Q: The target is a GIY-YIG nuclease family protein from an Acetobacteraceae bacterium.

Target sequence: MSEYVYFLKDAEKELMKIGISKEPLAEAKSLPVKIDLEASRVLPFPDKMMAEAVMEELVHFLKAFEHGENTGWYTTEAKDDLLGQAEQLGITVEPLLQ

Starting nanobody, numbered sequentially along its chain: DVQLQASGGGSVQAGGSLRLSCVASQNILDFINEGWYRQVPGSQRERVALIGKYGTNYAGSVEGRFTISRDNAKNSIYLQMNNLKPEDSAVYYCRALDEYGYWGQGTQVTVSS

Predicted complex (target, then binder):
């Protein structure tokens, strides 16, 4: 059962929610804002420890992009760069919608 | 309507320094982050430096040489560019984001060898 690092794009604003879940689509649907499901991405991992290690590196890189302290919300400027770097490191990038 | 006015560009020899300024028409505390991008003809704009409430981010090619800062009282952000190289030559744009993005007009930086 995979753990996912998810990137949930706000449907209107230049914001994204980043977090860890086994059920990222359910996370997207539970948020009080409309999520652009087609633009949202996930990184699958075999366990939570690996997902948390990646998340820790993302949080350090993303401090300049943080919207509110420790909210999990970030501005989207670095999204494509980060996902491209993940692919270069051999991390799978999947669409949220299968 | 957000307006950003960038200035401070110019010509300098390699190894020199320049300081760019960007003045916002609105209180910069209302933005999530602000920063600088640069563009050479024929290329996409690349992120150079950003400053948010909780940290900064620099492109690897400028880290250690460029410093971003802001002065809330003057509604301004700055880019101190030291040890300039010819590859730093570009049009520099300031950008601010309050959930939507805004761009200033560019200021030319030219570094000669």

A: All structures and binding outcomes here come from a prediction model, not from measurement.

Q: What does the first round, I32L/G52D/L97Y, do?

A: It is predicted to impair binding severely, leaving no reliable pose. In the starting binder, Ile32 in CDR1 rests against target His67 and Thr75, Leu97 in CDR3 against target Glu14 and Thr75, and Gly52 in CDR2 grazes target Ala64. Reshaping or enlarging all three may crowd the interface. The start remains the running best.

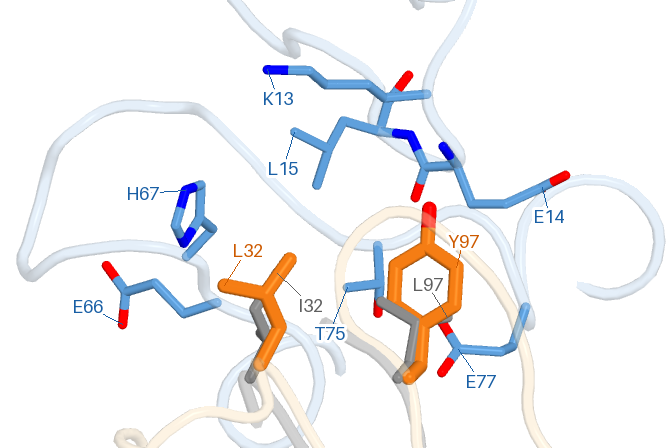
L97Y and I32L near target Glu14, His67 and Thr75, with old side chains gray, new ones orange and target residues blue. Dashes in these pictures mark polar contacts in a single prediction; the description keeps to bonds found in a majority of the models.

Q: How does G52E/Y100G fare?

A: Predicted affinity decreases sharply, and the model cannot place the binder with confidence. CDR3 gives up the Tyr100 ring that lies against target Lys13, while position 52 gains a long acidic side chain where glycine has none. Either replacement could be responsible.

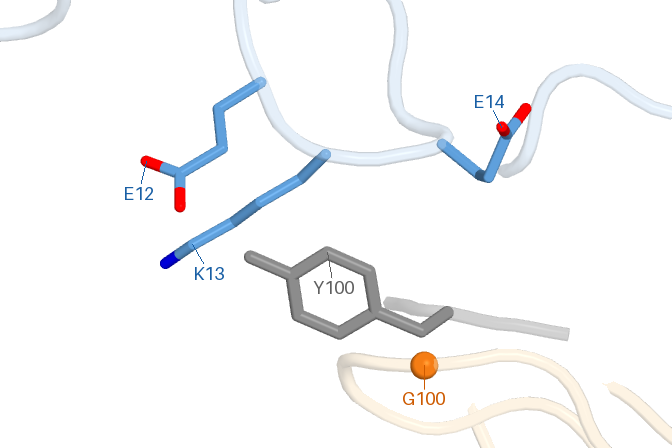
Y100G beside target Glu12, Lys13 and Glu14.

Q: And Y54R/N57I/L97H?

A: This is predicted to improve binding and becomes the running best. In CDR2, Tyr54 lay along target Lys63, Glu66, Gly68 and Glu69, hydrogen-bonding to the Glu69 backbone. Arg54 instead forms salt bridges with both glutamates, which plausibly outweigh its closeness to the positive Lys63. Asn57 touched target Phe61 and Phe65; Ile57 brings a nonpolar side chain to Ala64 and Phe65. His97 keeps the leucine's neighbours. Target Glu77 also swaps hydrogen-bond partners, from binder Asn33 to Tyr37. No single replacement can take the credit.

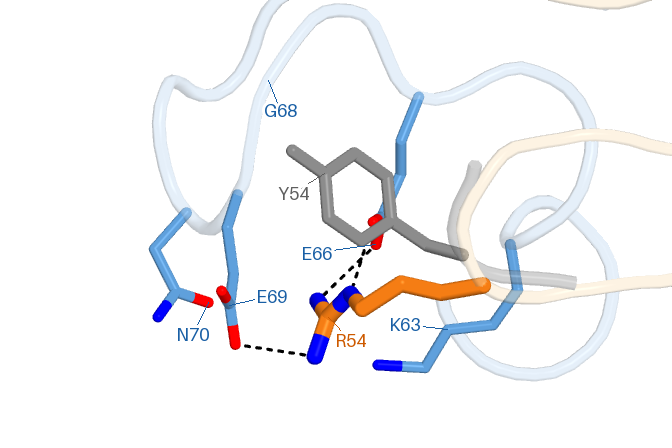
Y54R among target Lys63, Glu66 and Glu69.

Q: What comes of L50K/G52F?

A: A large decrease in predicted affinity, with no dependable pose. Leu50 in CDR2 covers target Ala64 and Phe65, a nonpolar patch that probably suits a charged lysine poorly. A phenyl ring at position 52 may also need more room than there is.

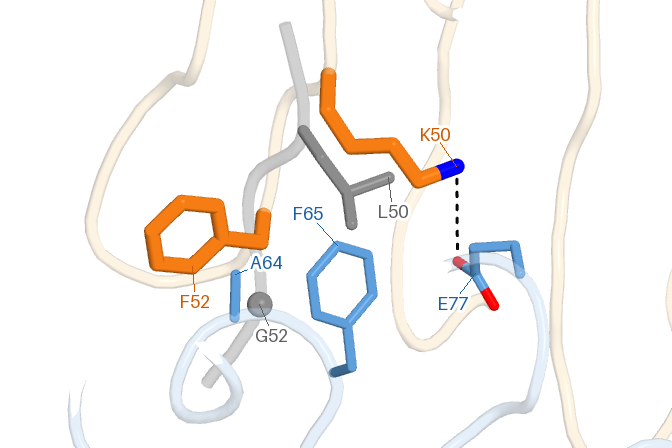
L50K and G52F near target Ala64, Phe65 and Glu77.

Q: What about R95I/Y100D?

A: The pair is predicted to impair binding greatly, and the pose becomes uncertain. Arg95 in CDR3 makes salt bridges with target Glu14 and Glu77, which isoleucine cannot do. Asp100 replaces the ring on target Lys13 with a negative charge near Glu12 and Glu14. Both changes likely worsen the electrostatic match.

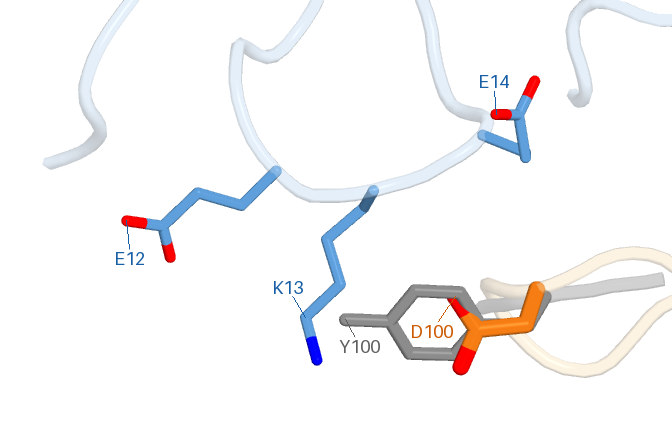
Y100D next to target Glu12, Lys13 and Glu14.

Q: Where does L50D/E99L lead?

A: Predicted affinity decreases steeply, and no convincing complex emerges. Glu99 in CDR3 forms a salt bridge with target Lys13 and a backbone-to-backbone hydrogen bond with Glu14. Leucine could keep the backbone bond but not the charge pair. Meanwhile, Asp50 would put a charge on the target's nonpolar patch.

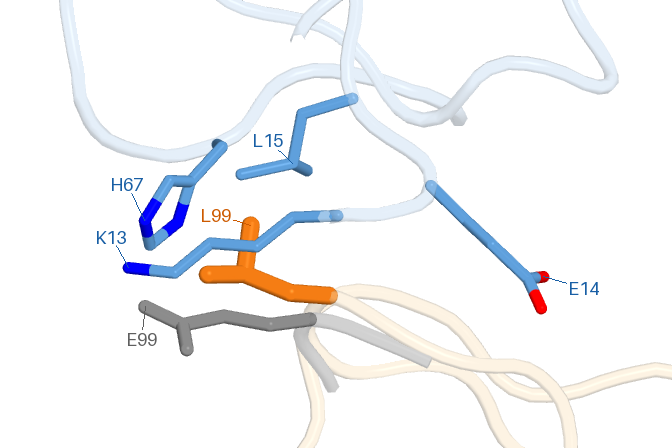
E99L near target Lys13, Glu14 and Leu15.

Q: What happens with L50F/G55L/I57T?

A: It is predicted to impair binding badly, with no settled pose. Binder Leu50 and Ile57 share target Ala64 and Phe65, and Gly55 in CDR2 only brushes Lys63 and Ala64. Added bulk at 50 and 55, together with a smaller, more polar residue at 57, may spoil that fit.

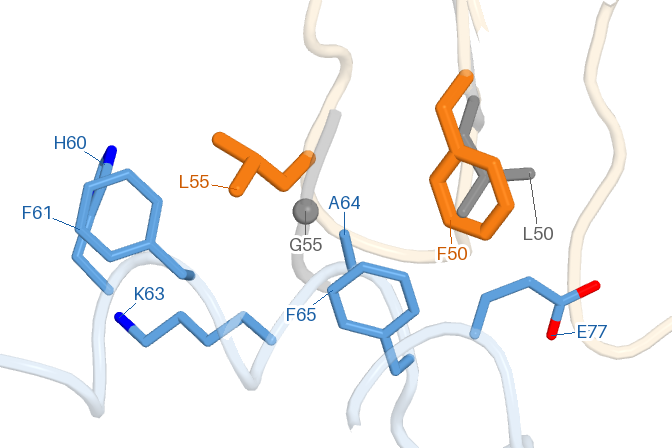
L50F and G55L around target Lys63, Ala64 and Phe65.

Q: And D98S/Y100N, both in CDR3?

A: Predicted affinity increases, making this the running best. Where Tyr100 leaned on target Lys13, Asn100 lies against Glu14 and hydrogen-bonds to its backbone. Asp98 only skimmed target Leu15 and Thr75, and Ser98 skims just Leu15, but shedding a negative charge may help near this acidic surface. Framework Arg47 also gains contact with target Glu77. The two replacements' contributions cannot be separated.

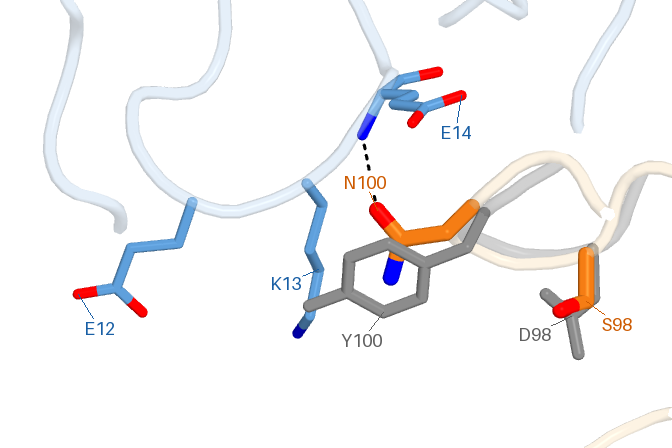
Y100N and D98S near target Glu12, Lys13 and Glu14.

Q: How does N33M/G101E compare?

A: Predicted affinity decreases heavily, and the binder has no trustworthy placement. Asn33 in CDR1 hydrogen-bonds to target Thr75 and the backbone of Ala64, a role methionine cannot readily fill. Gly101 in CDR3 bonds through its backbone to target Glu14, which might repel a glutamate there.

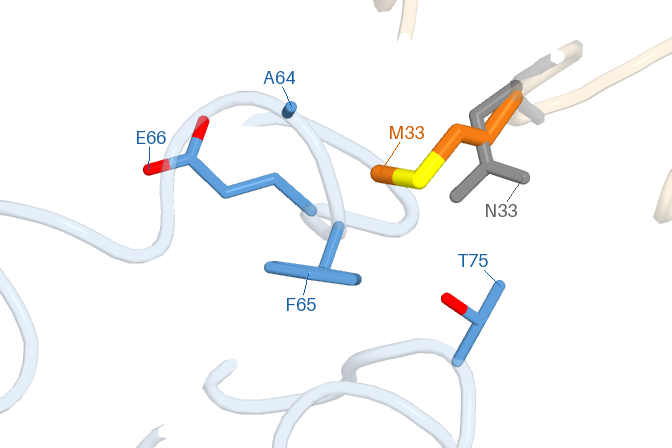
N33M beside target Ala64 and Thr75.

Q: What is the result of L50H/S98E?

A: This is predicted to impair binding strongly, leaving the docking unresolved. Histidine is more polar and rigid than the leucine on target Ala64 and Phe65. Glu98 restores a negative charge at a position that only grazes target Leu15. Either could contribute.

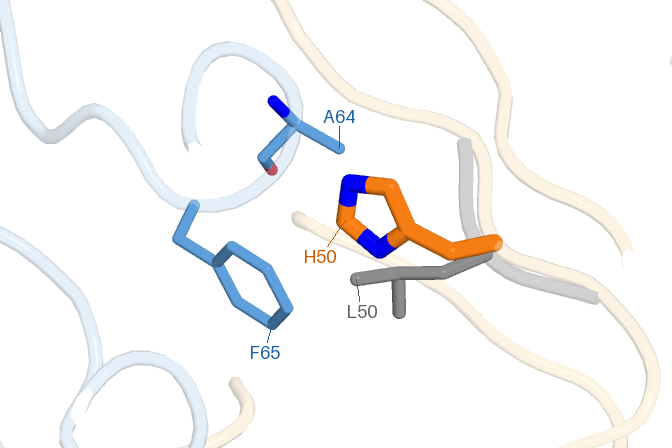
L50H by target Ala64 and Phe65.

Q: What does N33D/T56I/G101S do?

A: Predicted affinity decreases greatly, without a credible pose. Aspartate resembles Asn33 in shape but cannot donate a side-chain hydrogen bond, as the target Ala64 backbone probably requires. Ser101 may restrict the backbone that bonds to target Glu14. Thr56 in CDR2 hardly reaches target Ala64, so its contacts explain little.

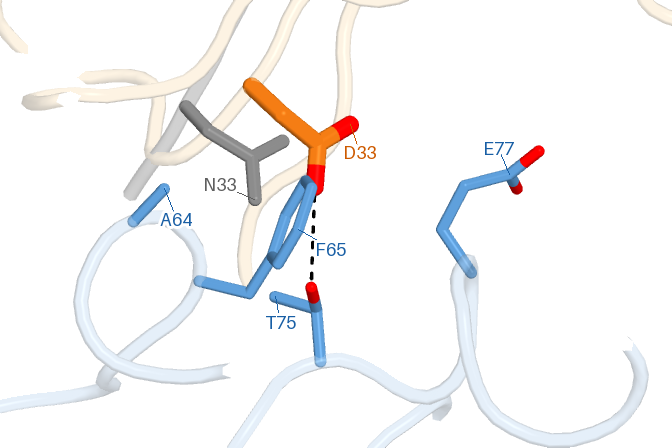
N33D near target Ala64, Thr75 and Glu77.

Q: And I32V/N33D/I57L?

A: The set is predicted to impair binding severely, and no firm pose results. Val32 offers target His67 and Thr75 one carbon fewer, while Leu57 changes the branching against Ala64 and Phe65. Asp33 is common to this round and the previous one, which makes it a suspect, though never tested alone.

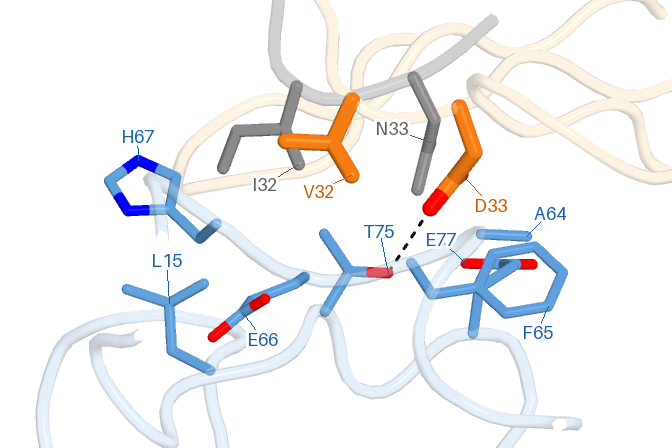
I32V and N33D near target Ala64, His67 and Thr75.

Q: What follows from L50P/N100R/G101L?

A: A steep decrease in predicted affinity, with the binder's position in doubt. Proline could distort the strand that presents position 50 to target Ala64 and Phe65. Two larger side chains at 100 and 101 may disturb the hydrogen bonds these positions make with target Glu14.

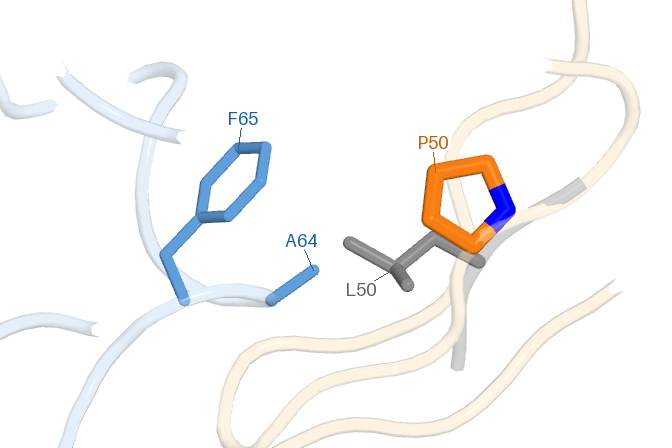
L50P next to target Ala64 and Phe65.

Q: How about G55R/E99L?

A: Together they are predicted to impair binding greatly, yielding no reliable complex. Leu99 again removes the charge that pairs with target Lys13. Arg55 would put bulk and positive charge near target Lys63, where glycine makes only a glancing contact.

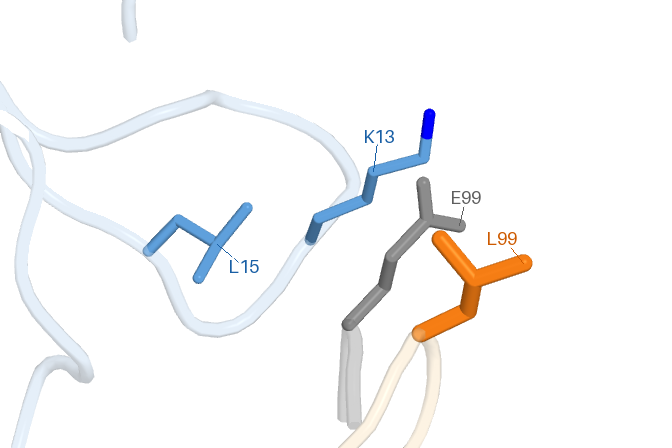
E99L beside target Lys13 and Leu15.

Q: What is the outcome for L50F/G55S/I57K?

A: Predicted affinity decreases sharply, and the pose is again unclear. Both aliphatic side chains on target Ala64 and Phe65 go, one for a ring and one for a charge. Serine is a small addition at 55, but even that might strain a turn that relies on glycine.

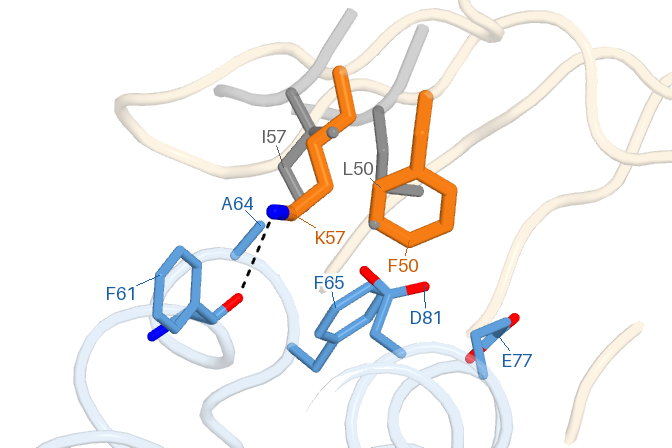
I57K and L50F near target Phe61, Ala64 and Phe65.

Q: And I57V/H97R/N100Y?

A: This is predicted to impair binding, though less drastically, and is not kept. Val57 holds target Phe65 but loses Ala64. Arg97 trades histidine's hydrogen bond to the target Glu14 backbone for salt bridges with Glu14 and Glu77. Binder Arg95 loses its own bridge to Glu77, so the arginines may compete. Tyr100 touches target Lys13 but lacks asparagine's bond to Glu14.

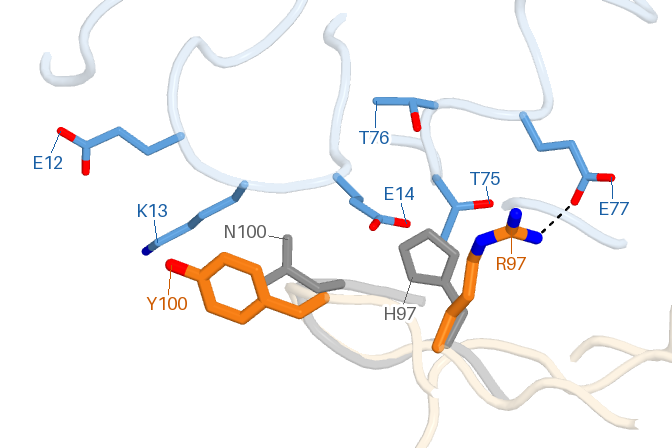
H97R and N100Y near target Lys13, Glu14, Thr75 and Glu77.

Q: What does G55R/E99H/N100I give?

A: A large decrease in predicted affinity, and no well-defined pose. His99 lacks the negative charge for target Lys13, and the Ile100 side chain cannot hydrogen-bond to the Glu14 backbone. Arg55 may again be unwelcome beside target Lys63.

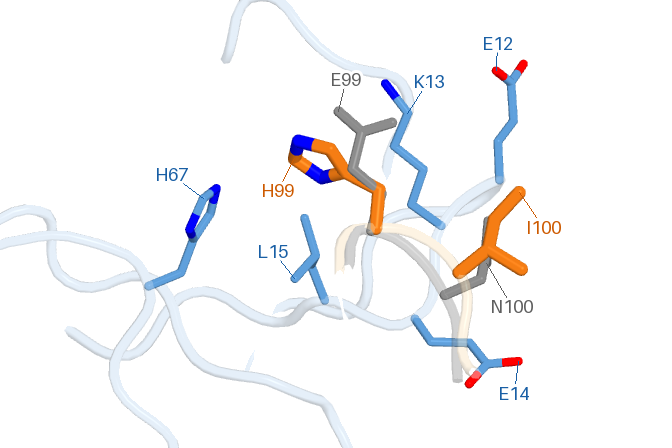
E99H and N100I near target Lys13 and Glu14.

Q: How does T56I/E99D/N100Y fare?

A: It is predicted to improve binding and becomes the running best. Asp99, though shorter, keeps the salt bridge to target Lys13 and the backbone bond with Glu14. Tyr100 gives up asparagine's hydrogen bond but now lies across target Glu12, Lys13 and Glu14, bonding to the Glu12 backbone. It reached only Lys13 in the previous N100Y variant, so its fit probably depends on the surrounding residues. Ile56, like threonine, scarcely meets target Ala64, and binder Arg47 packs less closely with target Glu77.

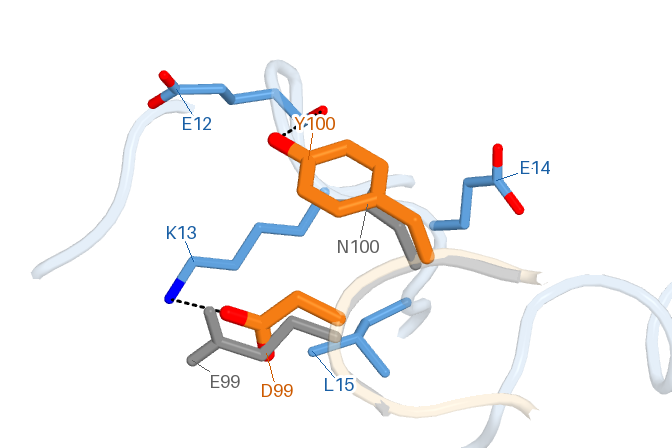
E99D and N100Y along target Glu12, Lys13 and Glu14.

Q: Which design is best overall?

A: That last one, with a confidently modelled interface and a large increase in predicted affinity over the start. It carries Y54R/T56I/N57I/L97H/D98S/E99D, with position 100 back to tyrosine.

Final sequence: DVQLQASGGGSVQAGGSLRLSCVASQNILDFINEGWYRQVPGSQRERVALIGKRGIIYAGSVEGRFTISRDNAKNSIYLQMNNLKPEDSAVYYCRAHSDYGYWGQGTQVTVSS

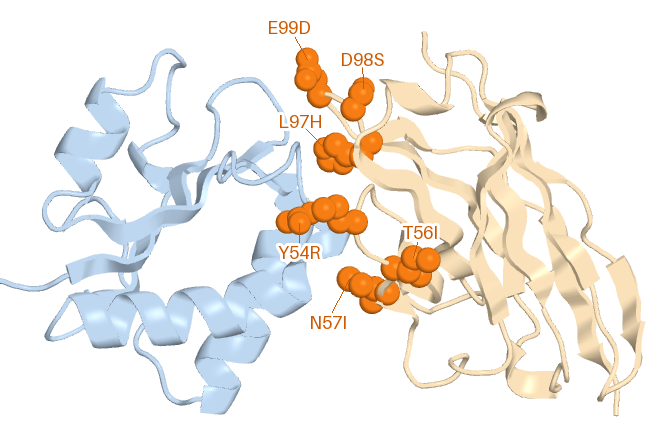
The whole final complex, with the target pale blue, the binder pale orange and side chains that differ from the start as orange spheres.

Q: What does this target want from a binder?

A: The predictions favor positive charges facing its acidic residues: binder Arg54 at target Glu66 and Glu69, Arg95 at Glu14 and Glu77, and Arg47 at Glu77 and Asp81. Target Lys13 calls for the reverse, an acid at binder position 99.

They favor aliphatic side chains too, with binder Leu50 and Ile57 on target Ala64 and Phe65, and Ile32 on His67 and Thr75. Hydrogen bonds complete the fit: binder Asn33 to target Ala64 and Thr75, Tyr37 to Glu77, and His97, Gly101 and a tyrosine or asparagine at 100 to the loop from Glu12 to Glu14.

They disfavor replacing binder Leu50 or Asn33, adding side chains at glycines 52, 55 and 101, removing the acid at 99, and placing another arginine at 97. Every round combines replacements, so these are patterns rather than isolated effects.